The target was urease subunit gamma.

Target sequence: MQLTPREVEKLMIYTLSDVAFKRKARGLKLNYPEAVSIITETAMEGARDGKSVEDVMKEASKVLTKDDVMDGVADLIPNVQVEAIFTDGSRLVTVHDPIK

Starting binder sequence: RNLSKDEKRALRQRLSDFLYRMGETTSGIPVAEFKANPVYGRFHEDLIDDAFELLVPFVEAIENQ

Folding the sequences together gives this model.
Amino acid sequence: MQLTPREVEKLMIYTLSDVAFKRKARGLKLNYPEAVSIITETAMEGARDGKSVEDVMKEASKVLTKDDVMDGVADLIPNVQVEAIFTDGSRLVTVHDPIK
Amino acid sequence: RNLSKDEKRALRQRLSDFLYRMGETTSGIPVAEFKANPVYGRFHEDLIDDAFELLVPFVEAIENQ
């Protein structure tokens, strides 16, 4: 099976997020790229699961709290923009203030 | 089949570029500013090293089907 460029990008976000989740599970406070990876992947999977944009935004804003991340990381992420594939097409999802 | 050294190098660069682009999209901070910050650079490379180790076998397994 040959991978399209889009499929390679999906694998990239899955591997980035998998590493970041394993670090979180070990009790590490996440740095900026780790937090971005987890939030982005959560939004992409919610859209693929058939959730509404509103539900995806809500869930992506719950996956990490300030206690999960290093000091200052939440302030560097005022929003996350993810192009996600929903059942009715591709949409740009903006998750405002995703780490509370 | 296994990826060549050149294919692995290209794949790692794509992964690195992808992560920089996600950070820029998220924060609005330009990639050049991230690259100028050695703390972010260390975090970036540390994540890339582990993710790339996972990515290569996934790509090799899928392309062998």

Every structure and binding outcome described here was predicted by computation rather than measured.

## Round 1

Leu15→Val + Asp50→Leu ranked far lower than the starting design, which remained the parent sequence. Binder Leu15 had lain against target Met12 and Leu16, while Asp50 had touched target Val19 and formed a salt bridge with Arg23. The variant could not be placed reliably, so neither substitution could be singled out.

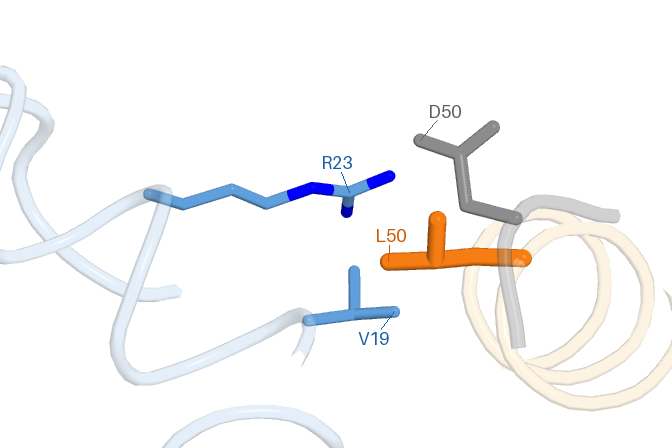
Asp50→Leu overlaid on the parent pose near target Val19 and Arg23, with the old side chain gray, the new one orange and target residues blue. In every panel, a dashed line is a polar contact in that particular model; some don't hold up in repeat predictions, and the text doesn't count them.

## Round 2

With Gly23→Val + Asp50→Glu, predicted affinity was much lower. Val23 kept the backbone hydrogen bond to target Tyr32 and added packing there, and Glu50 preserved the salt bridge. However, binder Met22 lost target Ile13 and Thr40, and binder Thr26 lost Ile77, suggesting that the first helix sat less snugly.

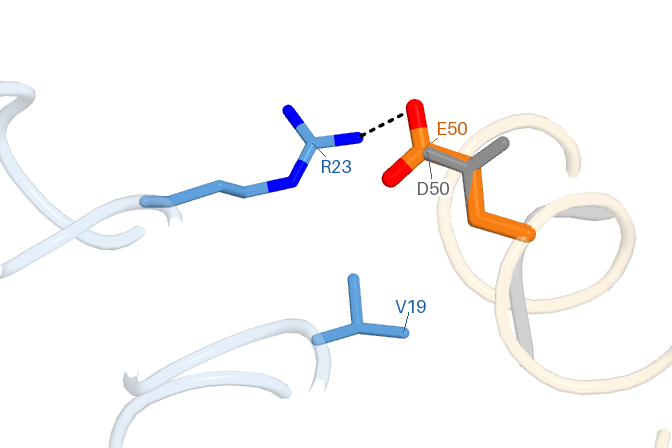
Asp50→Glu beside target Val19 and Arg23.

## Round 3

Phe18→Asn + Leu47→Phe was predicted to be very harmful. Binder Phe18 had covered target Glu9, Met12, Ile13 and Leu16, and Leu47 had nestled among target Leu16, Val19, Pro33 and Glu34. No dependable complex emerged, perhaps because one site lost hydrophobic surface or the other became crowded.

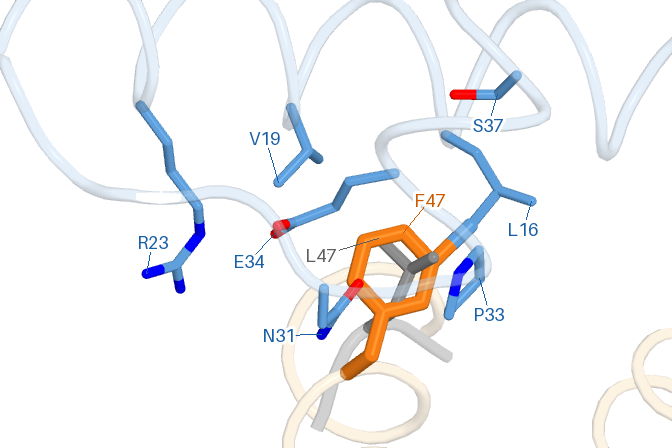
Leu47→Phe among target Leu16, Val19, Pro33 and Glu34.

## Round 4

The modelled interface deteriorated sharply with Phe43→Tyr + Leu47→Met. Binder Phe43 had rested on target Asn31, Pro33 and Met70, beside the Leu47 site. Although an added hydroxyl and a more flexible chain are conservative changes, together they left the binder's position uncertain.

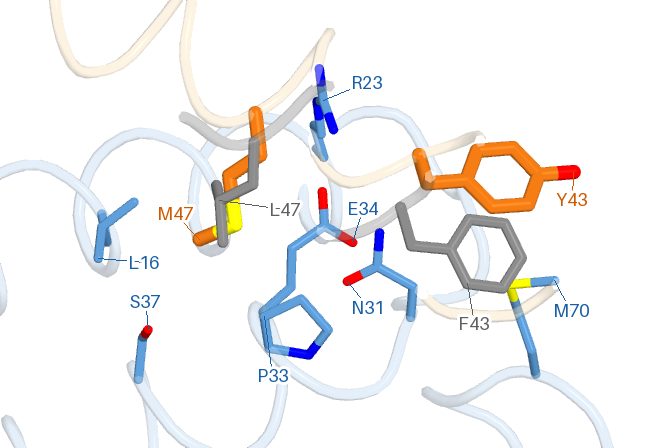
Phe43→Tyr + Leu47→Met near target Leu16, Asn31, Pro33 and Met70.

## Round 5

Gly23→Glu + Gln65→Met left predicted binding essentially unchanged and was not adopted. Glu23 traded the backbone hydrogen bond for packing against target Tyr32 and Val36. Binder Ile29 gained target Leu76 as Thr26 lost target Ile77, so gains and losses may have balanced. Binder residue 65 only grazed target Met1 in either form.

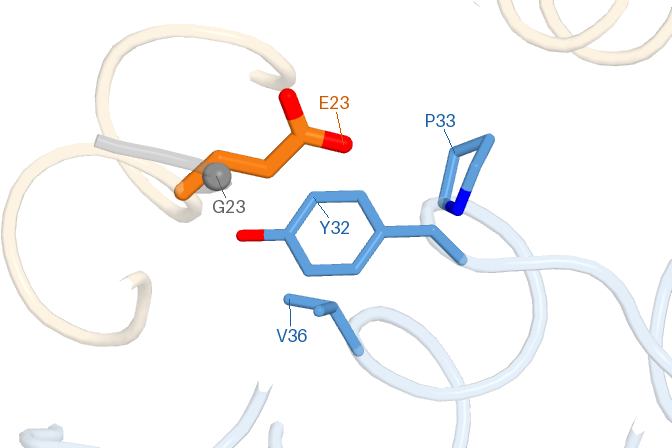
Gly23→Glu beside target Tyr32, Pro33 and Val36.

## Round 6

Leu15→Asp + Ala51→Gly greatly reduced predicted binding. Both original residues had touched target Leu16, with Ala51 also meeting target Thr15, and the variant had no convincing placement. Burying a charge is costly and glycine tends to weaken helices, so either could have contributed.

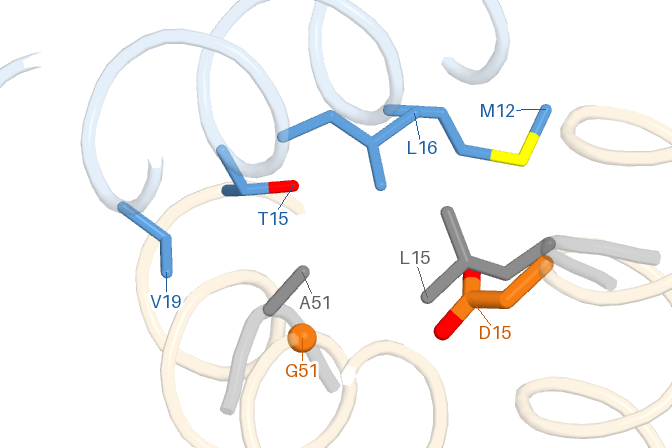
Leu15→Asp + Ala51→Gly overlaid on the parent pose near target Met12, Thr15 and Leu16.

## Round 7

Predicted affinity was far lower for Leu47→Glu + Ile48→Tyr. Binder Ile48 had made no consistent target contact, whereas Leu47 had occupied a largely nonpolar site bordered by target Glu34. A carboxylate would plausibly be unwelcome there, although the complex was too uncertain to show this.

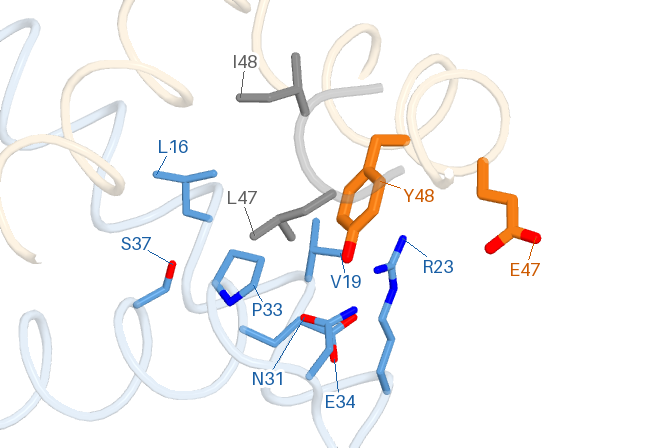
Leu47→Glu + Ile48→Tyr overlaid on the parent pose near target Leu16, Val19, Pro33 and Glu34.

## Round 8

Thr26→Ser + Ala51→Val ranked much lower. Ser26 gave up packing against target Val36, Ile77 and Val80 for a hydrogen bond to Tyr32. Val51 additionally reached target Val19, and binder Glu63 bonded to the backbone of target Gln2. Yet binder Leu15 and Phe18 lost target Leu16, and binder Leu19 lost target Pro33, as though the bulkier valine had wedged the surfaces apart.

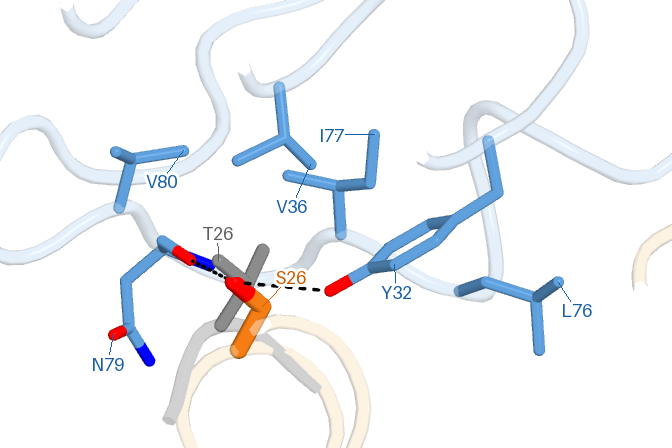
Thr26→Ser near target Tyr32, Val36, Ile77 and Val80.

## Round 9

With Leu11→Phe + Thr26→Ser, the modelled interface deteriorated severely. Binder Leu11 had only brushed target Val8, and no reliable arrangement showed where the larger ring would go. Serine had now appeared in two poor variants, but never alone.

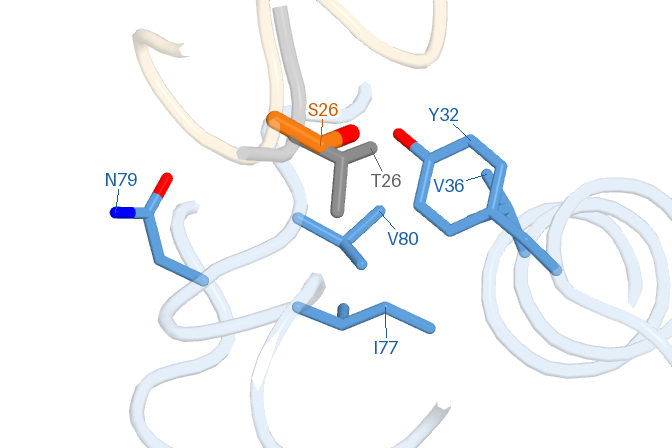
Thr26→Ser beside target Tyr32, Val36 and Val80.

## Round 10

Thr26→Asn + Phe43→Leu was predicted to be harmful. Asn26 kept target Val80 and hydrogen-bonded to the Gln81 backbone, but relinquished Val36 and Ile77. Leu43 held target Asn31 and Pro33 without Met70, and binder Asp46 lost its backbone hydrogen bond to target Arg23. The new bond apparently did not repay these losses.

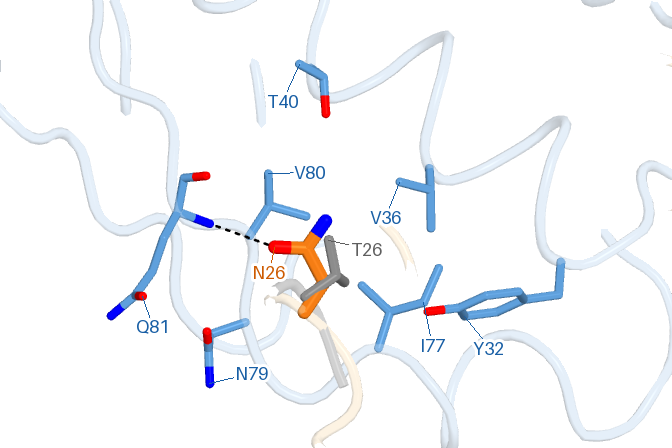
Thr26→Asn near target Val36, Ile77, Val80 and Gln81.

## Round 11

Predicted binding was greatly reduced by Phe18→Tyr + Leu55→Phe. Binder Leu55 had sat against target Leu11 and Thr15, and Phe18 against the same helix. Both sites may have lacked room for larger side chains, but no trustworthy complex was obtained.

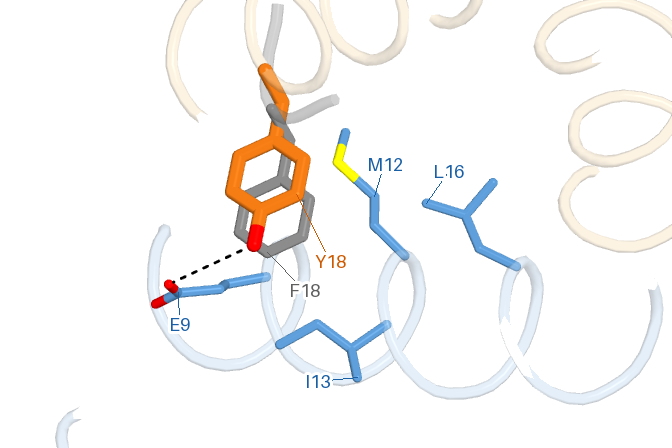
Phe18→Tyr among target Glu9, Met12, Ile13 and Leu16.

## Round 12

Leu11→Ile + Tyr40→Arg ranked far lower. Binder Tyr40 had leaned on target Leu76, a nonpolar partner probably better served by a ring than by a charged chain. The variant's placement was unresolved, leaving the share of binder Ile11 unknown.

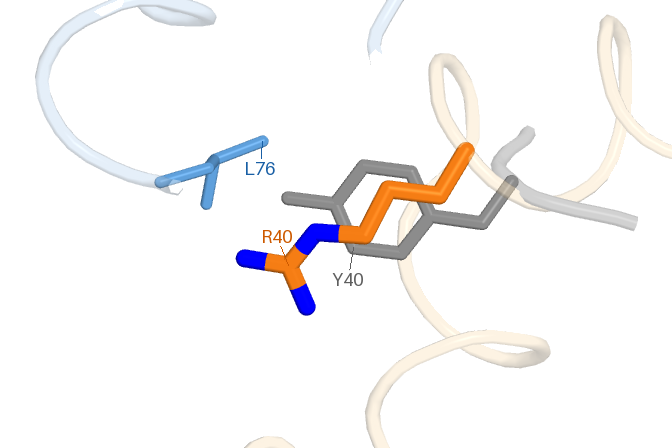
Tyr40→Arg beside target Leu76.

## Round 13

For Thr26→Ile + Leu47→Thr, predicted affinity was much lower. No credible pose showed whether Ile26 retained target Val36, Ile77 and Val80. Threonine, shorter and more polar than leucine, may have failed to span the site between target Leu16 and Pro33.

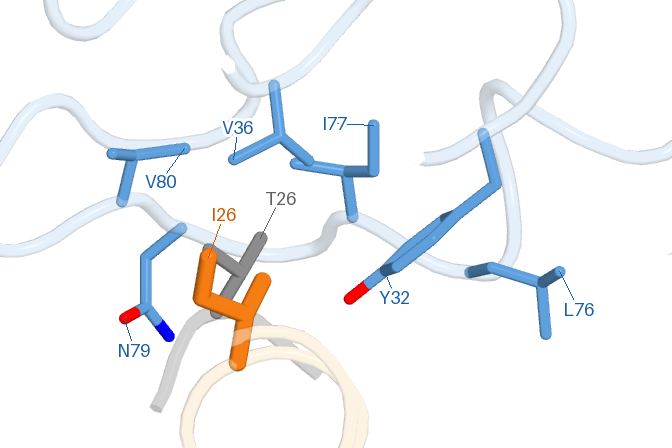
Thr26→Ile near target Val36, Ile77 and Val80.

## Round 14

Phe58→Arg + Glu63→Ile ranked higher and became the parent sequence. Phe58 had simply rested on target Thr15. Arg58 packed against target Leu11 and Thr15, hydrogen-bonded to Thr15 and formed a salt bridge with Asp18. Binder Met22 lost target Ile13, and binder Leu54 lost target Asp18. Because residue 63 still only skimmed target Met1, arginine's polar contacts were the likelier, though unproven, explanation.

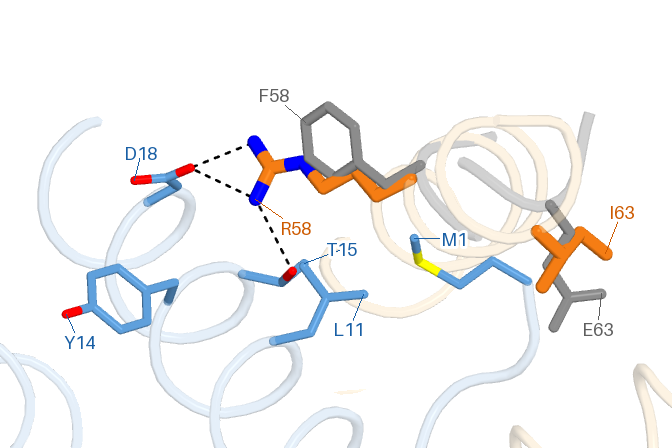
Phe58→Arg + Glu63→Ile near target Met1, Leu11, Thr15 and Asp18.

## Round 15

Leu15→Phe + Phe43→Ser reduced predicted binding relative to the new parent sequence. Phe15 kept target Met12 and Leu16, but Ser43 made no lasting contact. Binder Leu19, Thr26 and Tyr40 lost target Pro33, Val36 and Leu76, respectively. New contacts, from binder Met22 to Pro33 and from Thr26 and the Val39 backbone to target Tyr32, seemingly did not compensate.

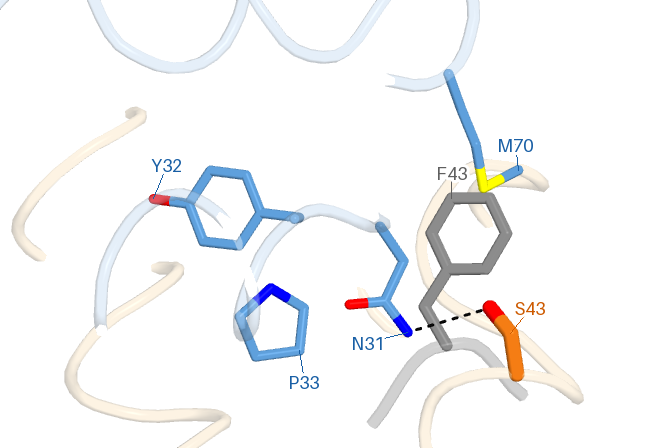
Phe43→Ser near target Asn31, Tyr32, Pro33 and Met70.

## Round 16

Predicted affinity was higher with Thr26→Ala + Phe43→Glu, and both were carried forward. Ala26 kept target Val36 but lost Val80 and the hydrogen bond that threonine made to Tyr32 in this parent. Glu43 retained target Asn31 and Pro33 without Met70. Binder Met22 regained target Ile13, possibly reflecting better helix seating, but the contacts did not clearly explain the gain.

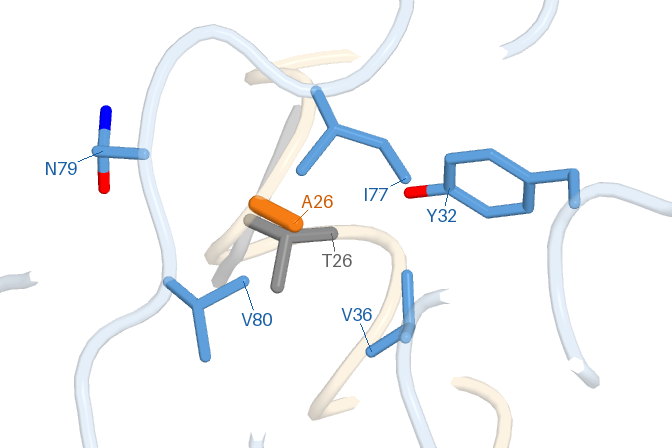
Thr26→Ala near target Tyr32, Val36 and Val80.

## Round 17

The modelled interface improved with Phe34→Ile + Ile63→Met, which gave the next parent sequence. Ile34 largely withdrew from target Tyr32, where Phe34 had packed, and binder Tyr40 took up contact with that ring. Met63 merely brushed target Met1 instead of Gln2. The exchange of aromatic partners may have helped, although neither substitution was tested alone.

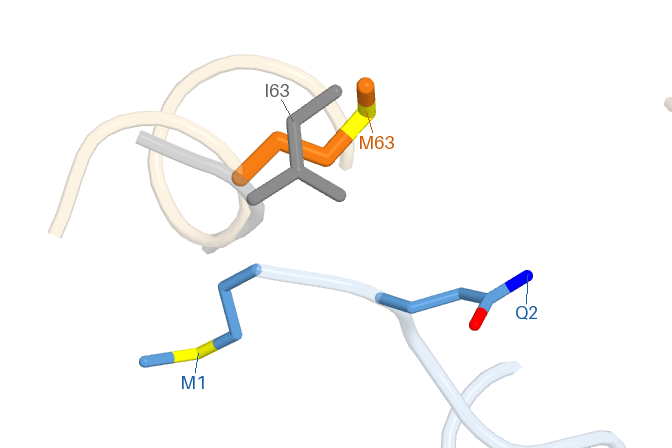
Ile63→Met beside target Met1 and Gln2.

## Round 18

Tyr40→Phe + Glu43→Val was predicted to be harmful. Phe40 kept target Leu76 but lost Tyr32, while Val43 touched target Asn31 and Pro33 just as glutamate had. The lost aromatic contact offered a plausible cause, without excluding a cost from valine, which fits helices less well.

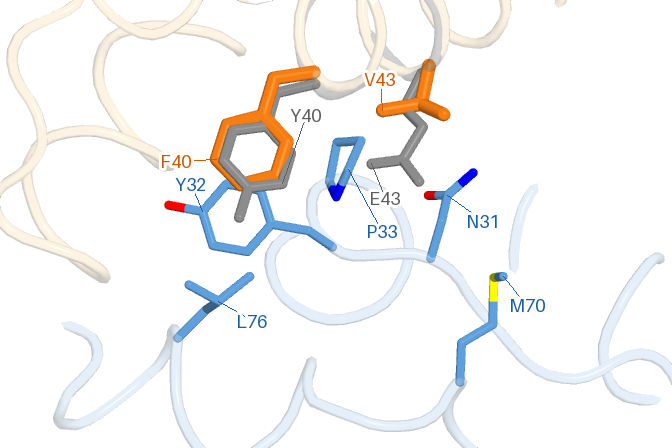
Tyr40→Phe + Glu43→Val near target Asn31, Tyr32, Pro33 and Leu76.

## Round 19

Asp50→Tyr + Ile62→Trp was predicted to be harmless but offered no clear gain, so the parent sequence stood. Tyr50 kept target Val19 without the Arg23 salt bridge, and Trp62 kept target Leu3 while exchanging Leu11 for Glu7. That bridge therefore seemed dispensable, at least in this pairing.

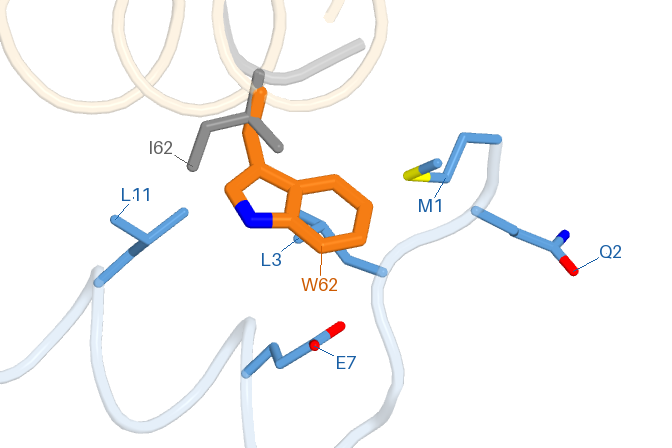
Ile62→Trp near target Leu3, Glu7 and Leu11.

## The resulting design

The best design overall came from round 17: RNLSKDEKRALRQRLSDFLYRMGETASGIPVAEIKANPVYGREHEDLIDDAFELLVPRVEAIMNQ

It differed from the start by Thr26→Ala + Phe34→Ile + Phe43→Glu + Phe58→Arg + Glu63→Met, ranked far higher, and had a confidently predicted interface.

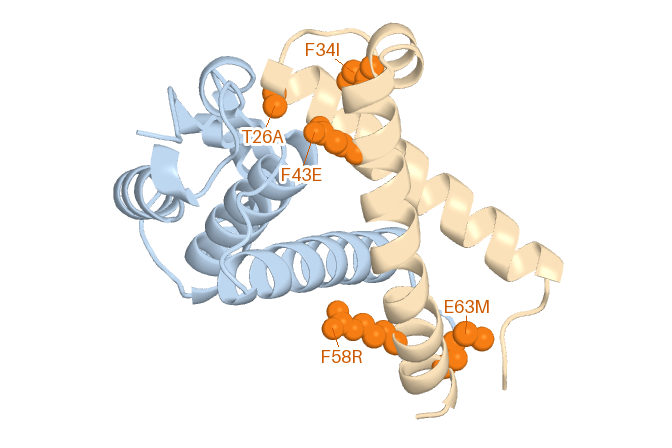
The final complex, with the target pale blue, the binder pale orange and side chains differing from the start as orange spheres.

## What the predictions favored

The predictions favored a closely fitted hydrophobic core, with binder Leu15, Phe18, Leu19, Met22, Leu47, Ala51 and Leu55 covering the target surface around Met12, Ile13, Thr15, Leu16 and Pro33. Every variant altering binder position 15, 18, 47, 51 or 55 ranked lower. Although substitutions always came in pairs, this argued against adding polarity or changing size there.

Around that core, the preferred binder had arginine at 58 to meet target Thr15 and Asp18, and tyrosine at 40 against target Tyr32 and Leu76, accompanied by isoleucine at 34. A small alanine at 26 together with glutamate at 43 was favored, whereas variants with serine, asparagine or isoleucine at 26, or tyrosine, leucine, serine or valine at 43, were not. Binder positions 23, 50, 62, 63 and 65 tolerated some change. Throughout, the predictions discouraged gaining an isolated hydrogen bond at the expense of the surrounding hydrophobic packing.